The target was an anti-sigma factor from Alteromonadales.

Target sequence: MTMKSFIEQTKNNELIVTFLGAMDSQGMGCSQDDIEQLAQTSVASVILDLHEVDRIDSSGIGAIVFLFKRLKLNNRSLALVGIHGQPKQLIKMLRLHYAMPVEWLNEEQANVAMPEAVNS

Starting binder sequence: MSEFDKIDELLEKGTKKGAKEALKILKKLIKKELKDHGGKLSKDTKKNLKEIDKEIDELEKEVDHTSVNDADVKTDILLLVAEFIISNN

Predicted starting complex, target first:
């Protein structure tokens, strides 16, 4: 029920934030302070990794948009990666991938972990 | 072809003319929603749509200023489109 996040800083002056759980009003309660801290970051870019997130609602989208606007004010960038399933459908419907970089999680990227498990 | 697809095409041009036309389309969508479905919309939805309409008016003024970056205008319009879609959710 409660969403968790893990933050890693890369060598390229990037913060990668990996979310675990649903990005909805129940899950986002613990993450509000994390979002505010990310908005104040000094790094050049923030990457939200949603590969472990299967569901997002308007509260989750609102948090992403809030973070994007705050980072943009400070000349920082935001990108989304690992987007799949229901979050993918919602992001496409909202045209959010035209406003910020989004990398979809697809079979091409997922095949790295499962090279030949399937008969073909 | 949806009206959102038309907005996407106009914004891909990267011009102030395209941005103005995209804003006109979004403004028409908001007015149509308020006119056609106003009685069925919640108070919160009506309030959000009216706020988006105000933001469009402000952005239209910004587009006319030569100091405004076209990429920033595109991003702002796309965020307004997202806010409109969410408000009807």

Every structure and outcome here reflects how a computational model saw the interface, and none was measured in a lab.

## Variant 1: positions 72 and 83

The binder mutations D72->E and E83->P, both in its fourth helix, underperformed the starting design by a wide margin in silico. D72 had formed a salt bridge with target K72, and E83 another with target K69. The variant could not be placed reliably on the target. Proline removes the charge and tends to break helices, making it the likelier culprit, though it was not tested alone.

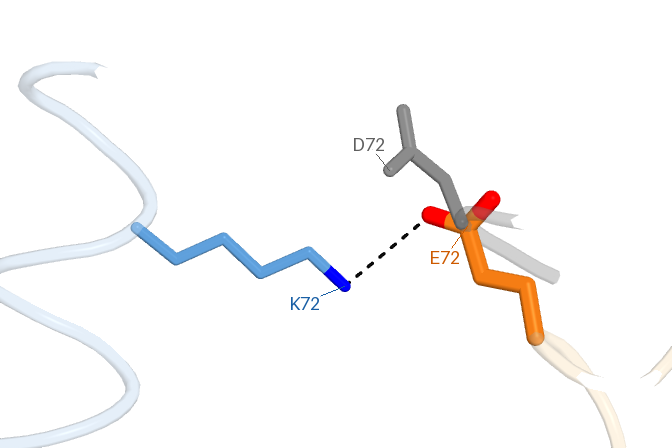
Binder D72->E beside target K72, with the old side chain gray, the new one orange and target residues blue. In every panel, a dashed line is a polar contact in that particular model; the description keeps to bonds found in a majority of the models.

## Variant 2: positions 8 and 83

With D8->N and E83->D, the starting design gave rise to a variant that badly underperformed it in silico. In the binder's first helix, D8 had paired with target R95 and rested against target Y98. Asparagine lacks its charge, while the shorter aspartate at 83 may have struggled to reach target K69. No dependable binding geometry emerged to check either idea.

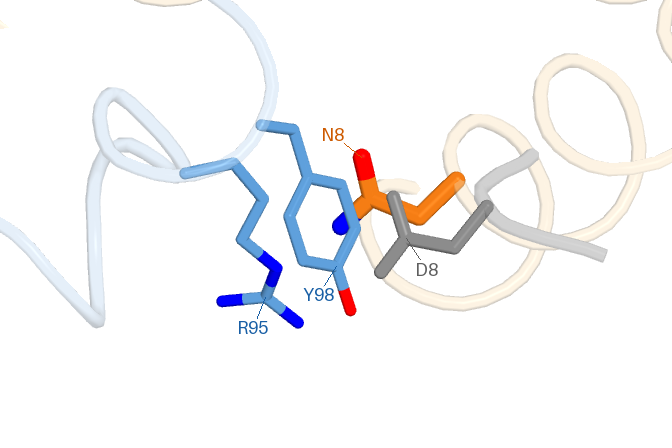
Binder D8->N with target R95 and Y98.

## Variant 3: positions 78 and 79

L78->M and L79->F greatly underperformed in silico. These fourth-helix leucines had covered neighboring target patches, L78 at Y98 and A99, and L79 at F68 and K69. Both replacements stayed hydrophobic, yet the model found no convincing arrangement, suggesting that shape mattered too.

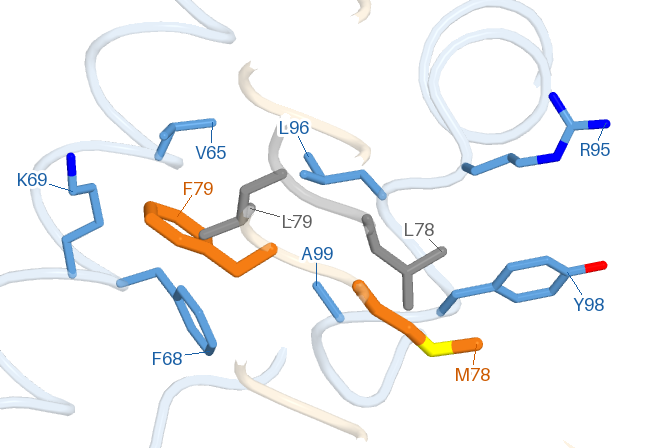
Binder L78->M and L79->F near target F68, K69, Y98 and A99.

## Variant 4: positions 76 and 79

Pairing D76->R with L79->F also underperformed heavily in silico. Arginine put a positive charge where binder D76 had attracted target K72, and phenylalanine again replaced the leucine against target F68 and K69. The complex was too uncertain to distinguish repulsion from poor fit.

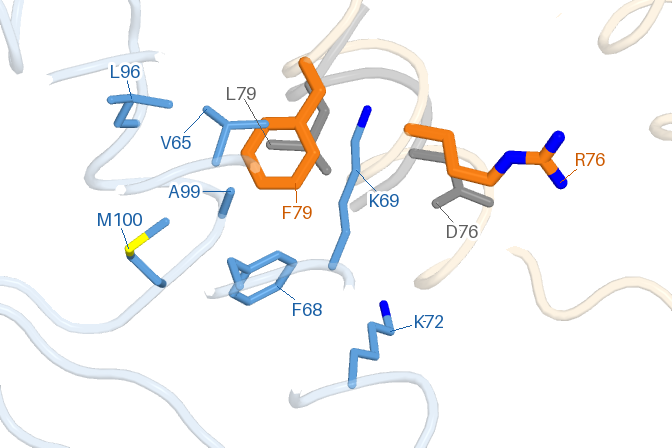
Binder D76->R and L79->F near target F68, K69 and K72.

## Variant 5: positions 4 and 79

The variant carrying F4->Y and L79->K underperformed the starting design severely in silico. Binder F4 had leaned on target R95, and tyrosine added only a hydroxyl. Lysine at 79 was more drastic, bringing charge to a hydrophobic contact beside target K69. Without a trustworthy structure, that explanation remained an inference.

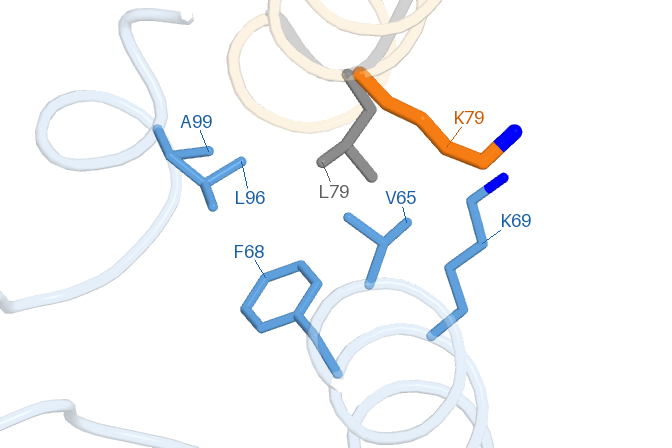
Binder L79->K, overlaid on the earlier design's pose, near target V65, F68 and K69.

## Variant 6: positions 78 and 85

L78->Y and I85->Q outperformed the starting design by a wide margin in silico, giving a new best design so far. Tyrosine kept the leucine's contacts with target Y98 and A99 and also reached target R95. Isoleucine 85 had simply rested on target M93 and L94, whereas glutamine hydrogen-bonded to the backbone of both while still lying against L94.

Elsewhere, binder T75 gained contact with target A99, and binder D72 lost its salt bridge. The broader ring and the new hydrogen bonds could each have helped, and both mutations were carried forward.

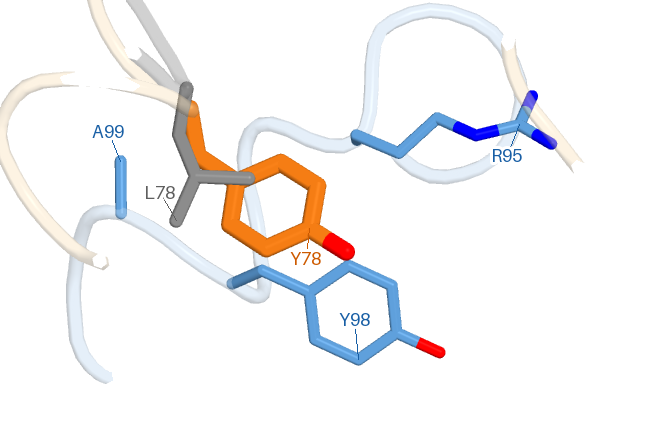
Binder L78->Y with target R95, Y98 and A99.

## Variant 7: positions 82 and 83

In silico, A82->M with E83->M strongly underperformed the best design so far. The binder's small A82 had only grazed target L94 and L96, while methionine pressed against I61, V65 and L94. At 83, however, methionine gave up the glutamate's salt bridge to target K69 and its contact with V65. The added hydrophobic contact apparently did not compensate, or was itself a poor fit.

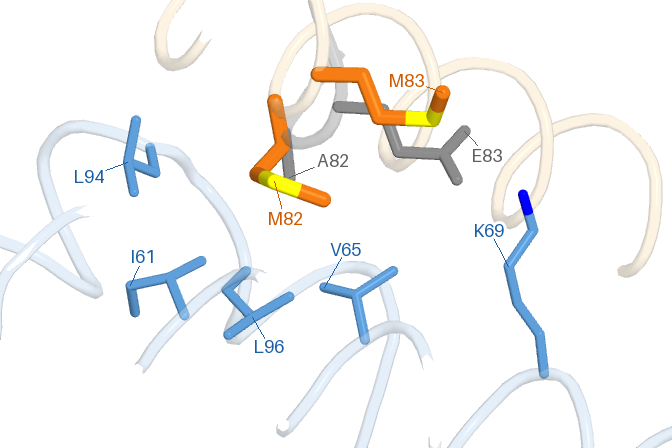
Binder A82->M and E83->M with target I61, V65, K69 and L94.

## Variant 8: positions 76 and 83

D76->A together with E83->M underperformed markedly in silico. Alanine lost the salt bridge to target K72, and methionine touched target V65 but no longer paired with K69. Binder D72 resumed its pairing with target K72, evidently without making up the loss. The two target lysines seemed to favor acidic partners at 76 and 83.

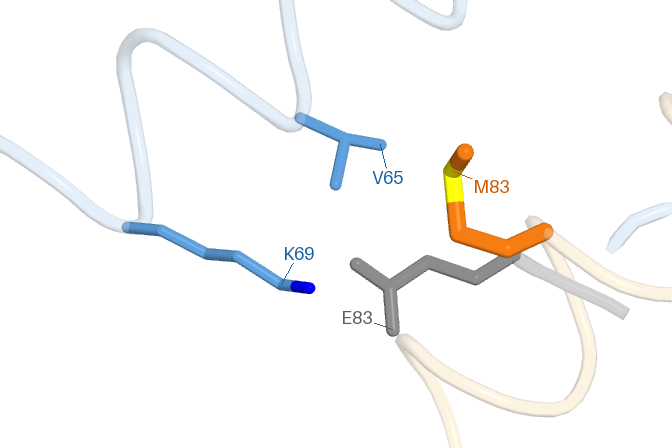
Binder E83->M with target V65 and K69.

## Variant 9: positions 78 and 86

Next came Y78->F and I86->E, which underperformed by a large margin in silico. Phenylalanine removed the hydroxyl from the ring lying on target R95, Y98 and A99. Glutamate put a charge where binder I86 had nestled against target S58, I61 and L94. Burying that charge would probably be costly, but the variant had no reliable placement to confirm it.

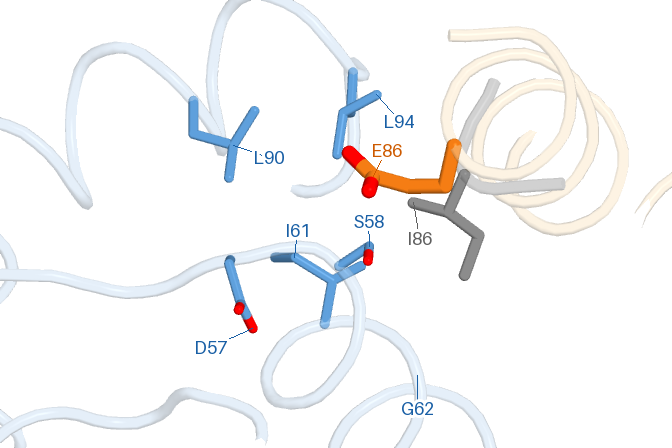
Binder I86->E near target S58, I61 and L94.

## Variant 10: positions 55 and 78

E55->M and Y78->H substantially underperformed in silico. In the binder's third helix, E55 had formed a salt bridge with target K69, which methionine merely brushed. The smaller histidine ring at 78 retained target Y98 and A99 but missed R95, and binder Q85 lost its hydrogen bond to target M93. Tyrosine's reach may therefore have supported neighboring contacts as well.

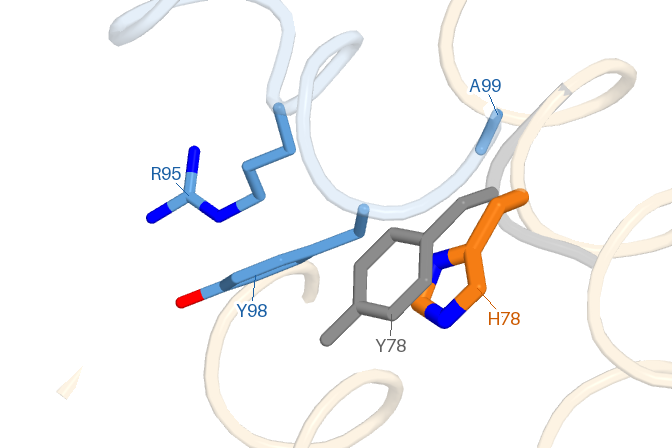
Binder Y78->H with target R95, Y98 and A99.

## Variant 11: positions 8 and 86

Combining D8->G with I86->M produced a variant that sharply underperformed in silico. Glycine abandoned the aspartate's salt bridge and packing with target R95, and can also loosen a helix. Methionine kept the isoleucine's partners, target S58, I61 and L94. Binder Y78 slipped off target R95, and binder Q85 lost its hydrogen bond to target L94, pointing to a disturbance around R95.

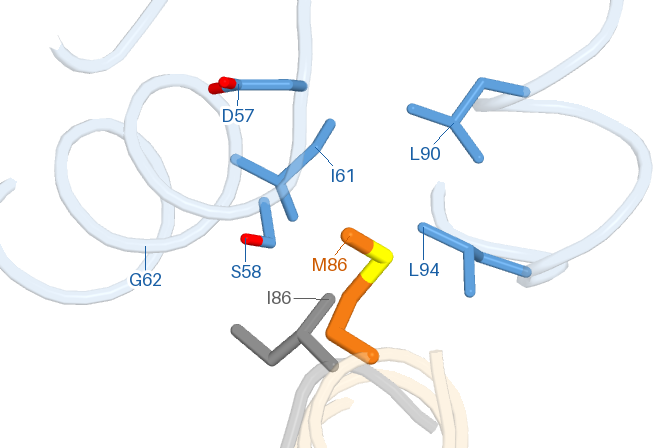
Binder I86->M with target S58, I61 and L94.

## Variant 12: positions 76 and 85

The mutations D76->A and Q85->F underperformed considerably in silico. Alanine again forfeited the salt bridge to target K72. Phenylalanine still lay on target L94, but its ring could not replace glutamine's hydrogen bonds to the M93 and L94 backbone. Binder F4 also left target R95, and binder I86 left target L94. Either polar loss could have contributed.

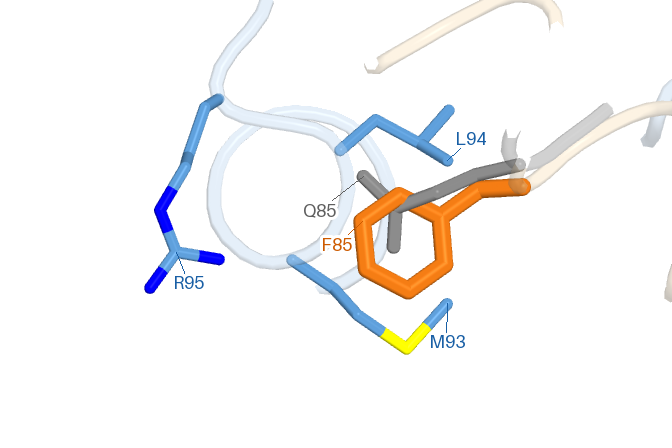
Binder Q85->F with target M93, L94 and R95.

## Variant 13: positions 86 and 89

I86->H and N89->Y underperformed in silico, though more moderately. Histidine stayed against target S58 and I61 and added a hydrogen bond to the S58 backbone, but lost the isoleucine's contact with L94. Binder T75 also came away from target F68. Neither residue at the binder's terminal position 89 engaged the target steadily, so the exchange at 86 seemed the likelier cause.

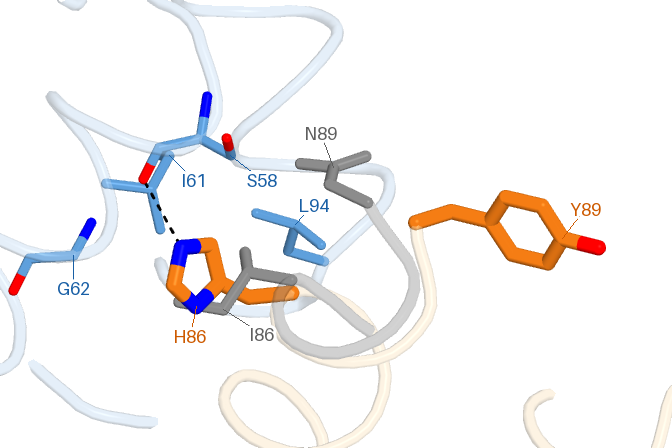
Binder I86->H and N89->Y, shown with target S58, I61 and L94.

## Variant 14: positions 2 and 82

With S2->W and A82->F, the binder underperformed the best design so far in silico. Serine, near the chain's start, had skimmed target R95, and tryptophan made no lasting contact. Phenylalanine reached target I61, V65 and L94, far more than alanine had. Yet binder E55 lost target K69, E83 lost target V65, and Q85 lost its bond to target M93, as though the bulky ring had displaced its neighbors.

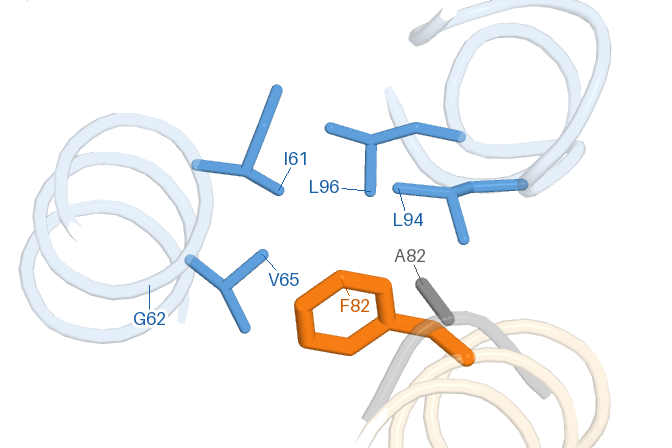
Binder A82->F with target I61, V65 and L94.

## Variant 15: positions 55 and 82

E55->D and A82->T outperformed the best design so far in silico, and both were kept. Where alanine had made only glancing contact, threonine hydrogen-bonded to the backbone of target L94 and settled against L96. Aspartate 55 lost the salt bridge to target K69. Packing of binder F4 and D8 on target R95, and of binder T75 on target F68, also disappeared.

The compact, hydrogen-bonding threonine plausibly outweighed these losses, although it was not isolated. The salt bridge from 55 appeared dispensable.

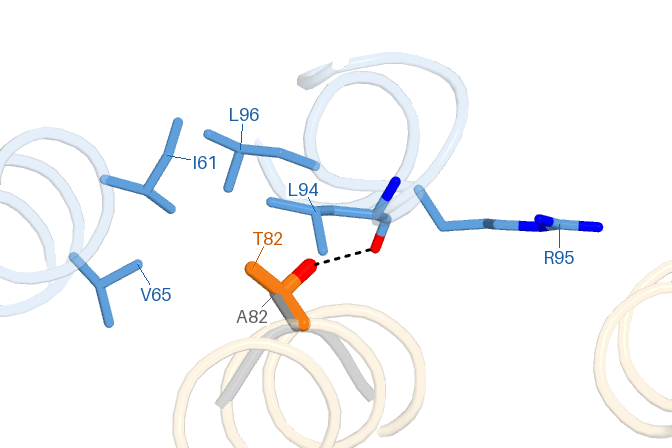
Binder A82->T with target L94, R95 and L96.

## Variant 16: positions 4 and 86

F4->L and I86->L performed about level with the best design so far in silico, and neither was adopted. Leucine 4 rested on target R95, which phenylalanine by then scarcely reached. Leucine 86 kept target S58 and I61 but lost L94. The gain and loss may have cancelled, or both may have been minor.

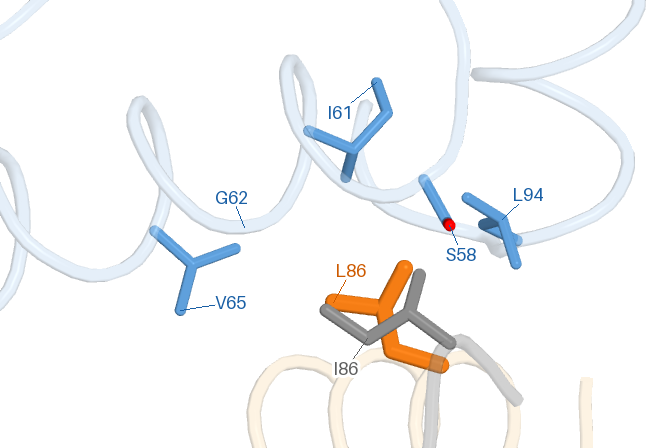
Binder I86->L with target S58, I61 and L94.

## What the predictions favored

The best design overall was variant 15, which far outperformed the start in silico and had a confidently predicted interface. It carried E55->D, L78->Y, A82->T and I85->Q.

Final binder sequence: MSEFDKIDELLEKGTKKGAKEALKILKKLIKKELKDHGGKLSKDTKKNLKEIDKDIDELEKEVDHTSVNDADVKTDIYLLVTEFQISNN

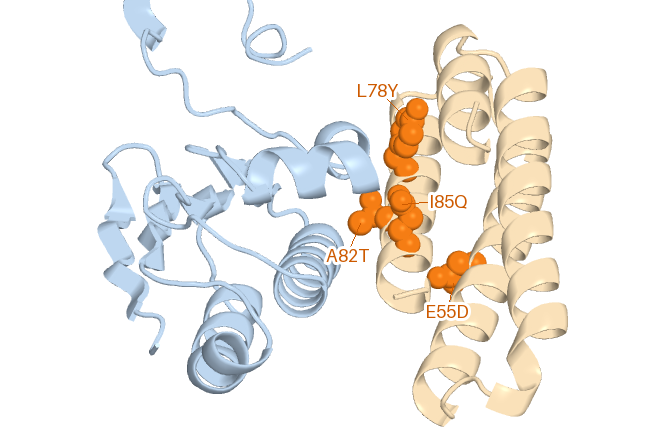
The final complex, with the target pale blue, the binder pale orange and side chains that differ from the start as orange spheres.

The binder's fourth helix carried most of the modelled interface. The predictions favored tyrosine at 78, spanning target R95, Y98 and A99, and leucine at 79, against target V65, F68, K69 and A99. At 86 they favored an aliphatic side chain such as isoleucine, facing target S58, I61 and L94. Between these, threonine at 82 and glutamine at 85 supplied hydrogen bonds to the target backbone at M93 and L94.

The target's positive charges were matched by binder acids: D5 and D8 for R95, D76 for K72, and E83 for K69. Since mutations always came in pairs, individual preferences remained inferences. Still, the predictions argued against removing the acids at 8, 76 and 83, placing bulky residues at 82, putting charge at 79 or 86, or using phenylalanine at 79 or 85.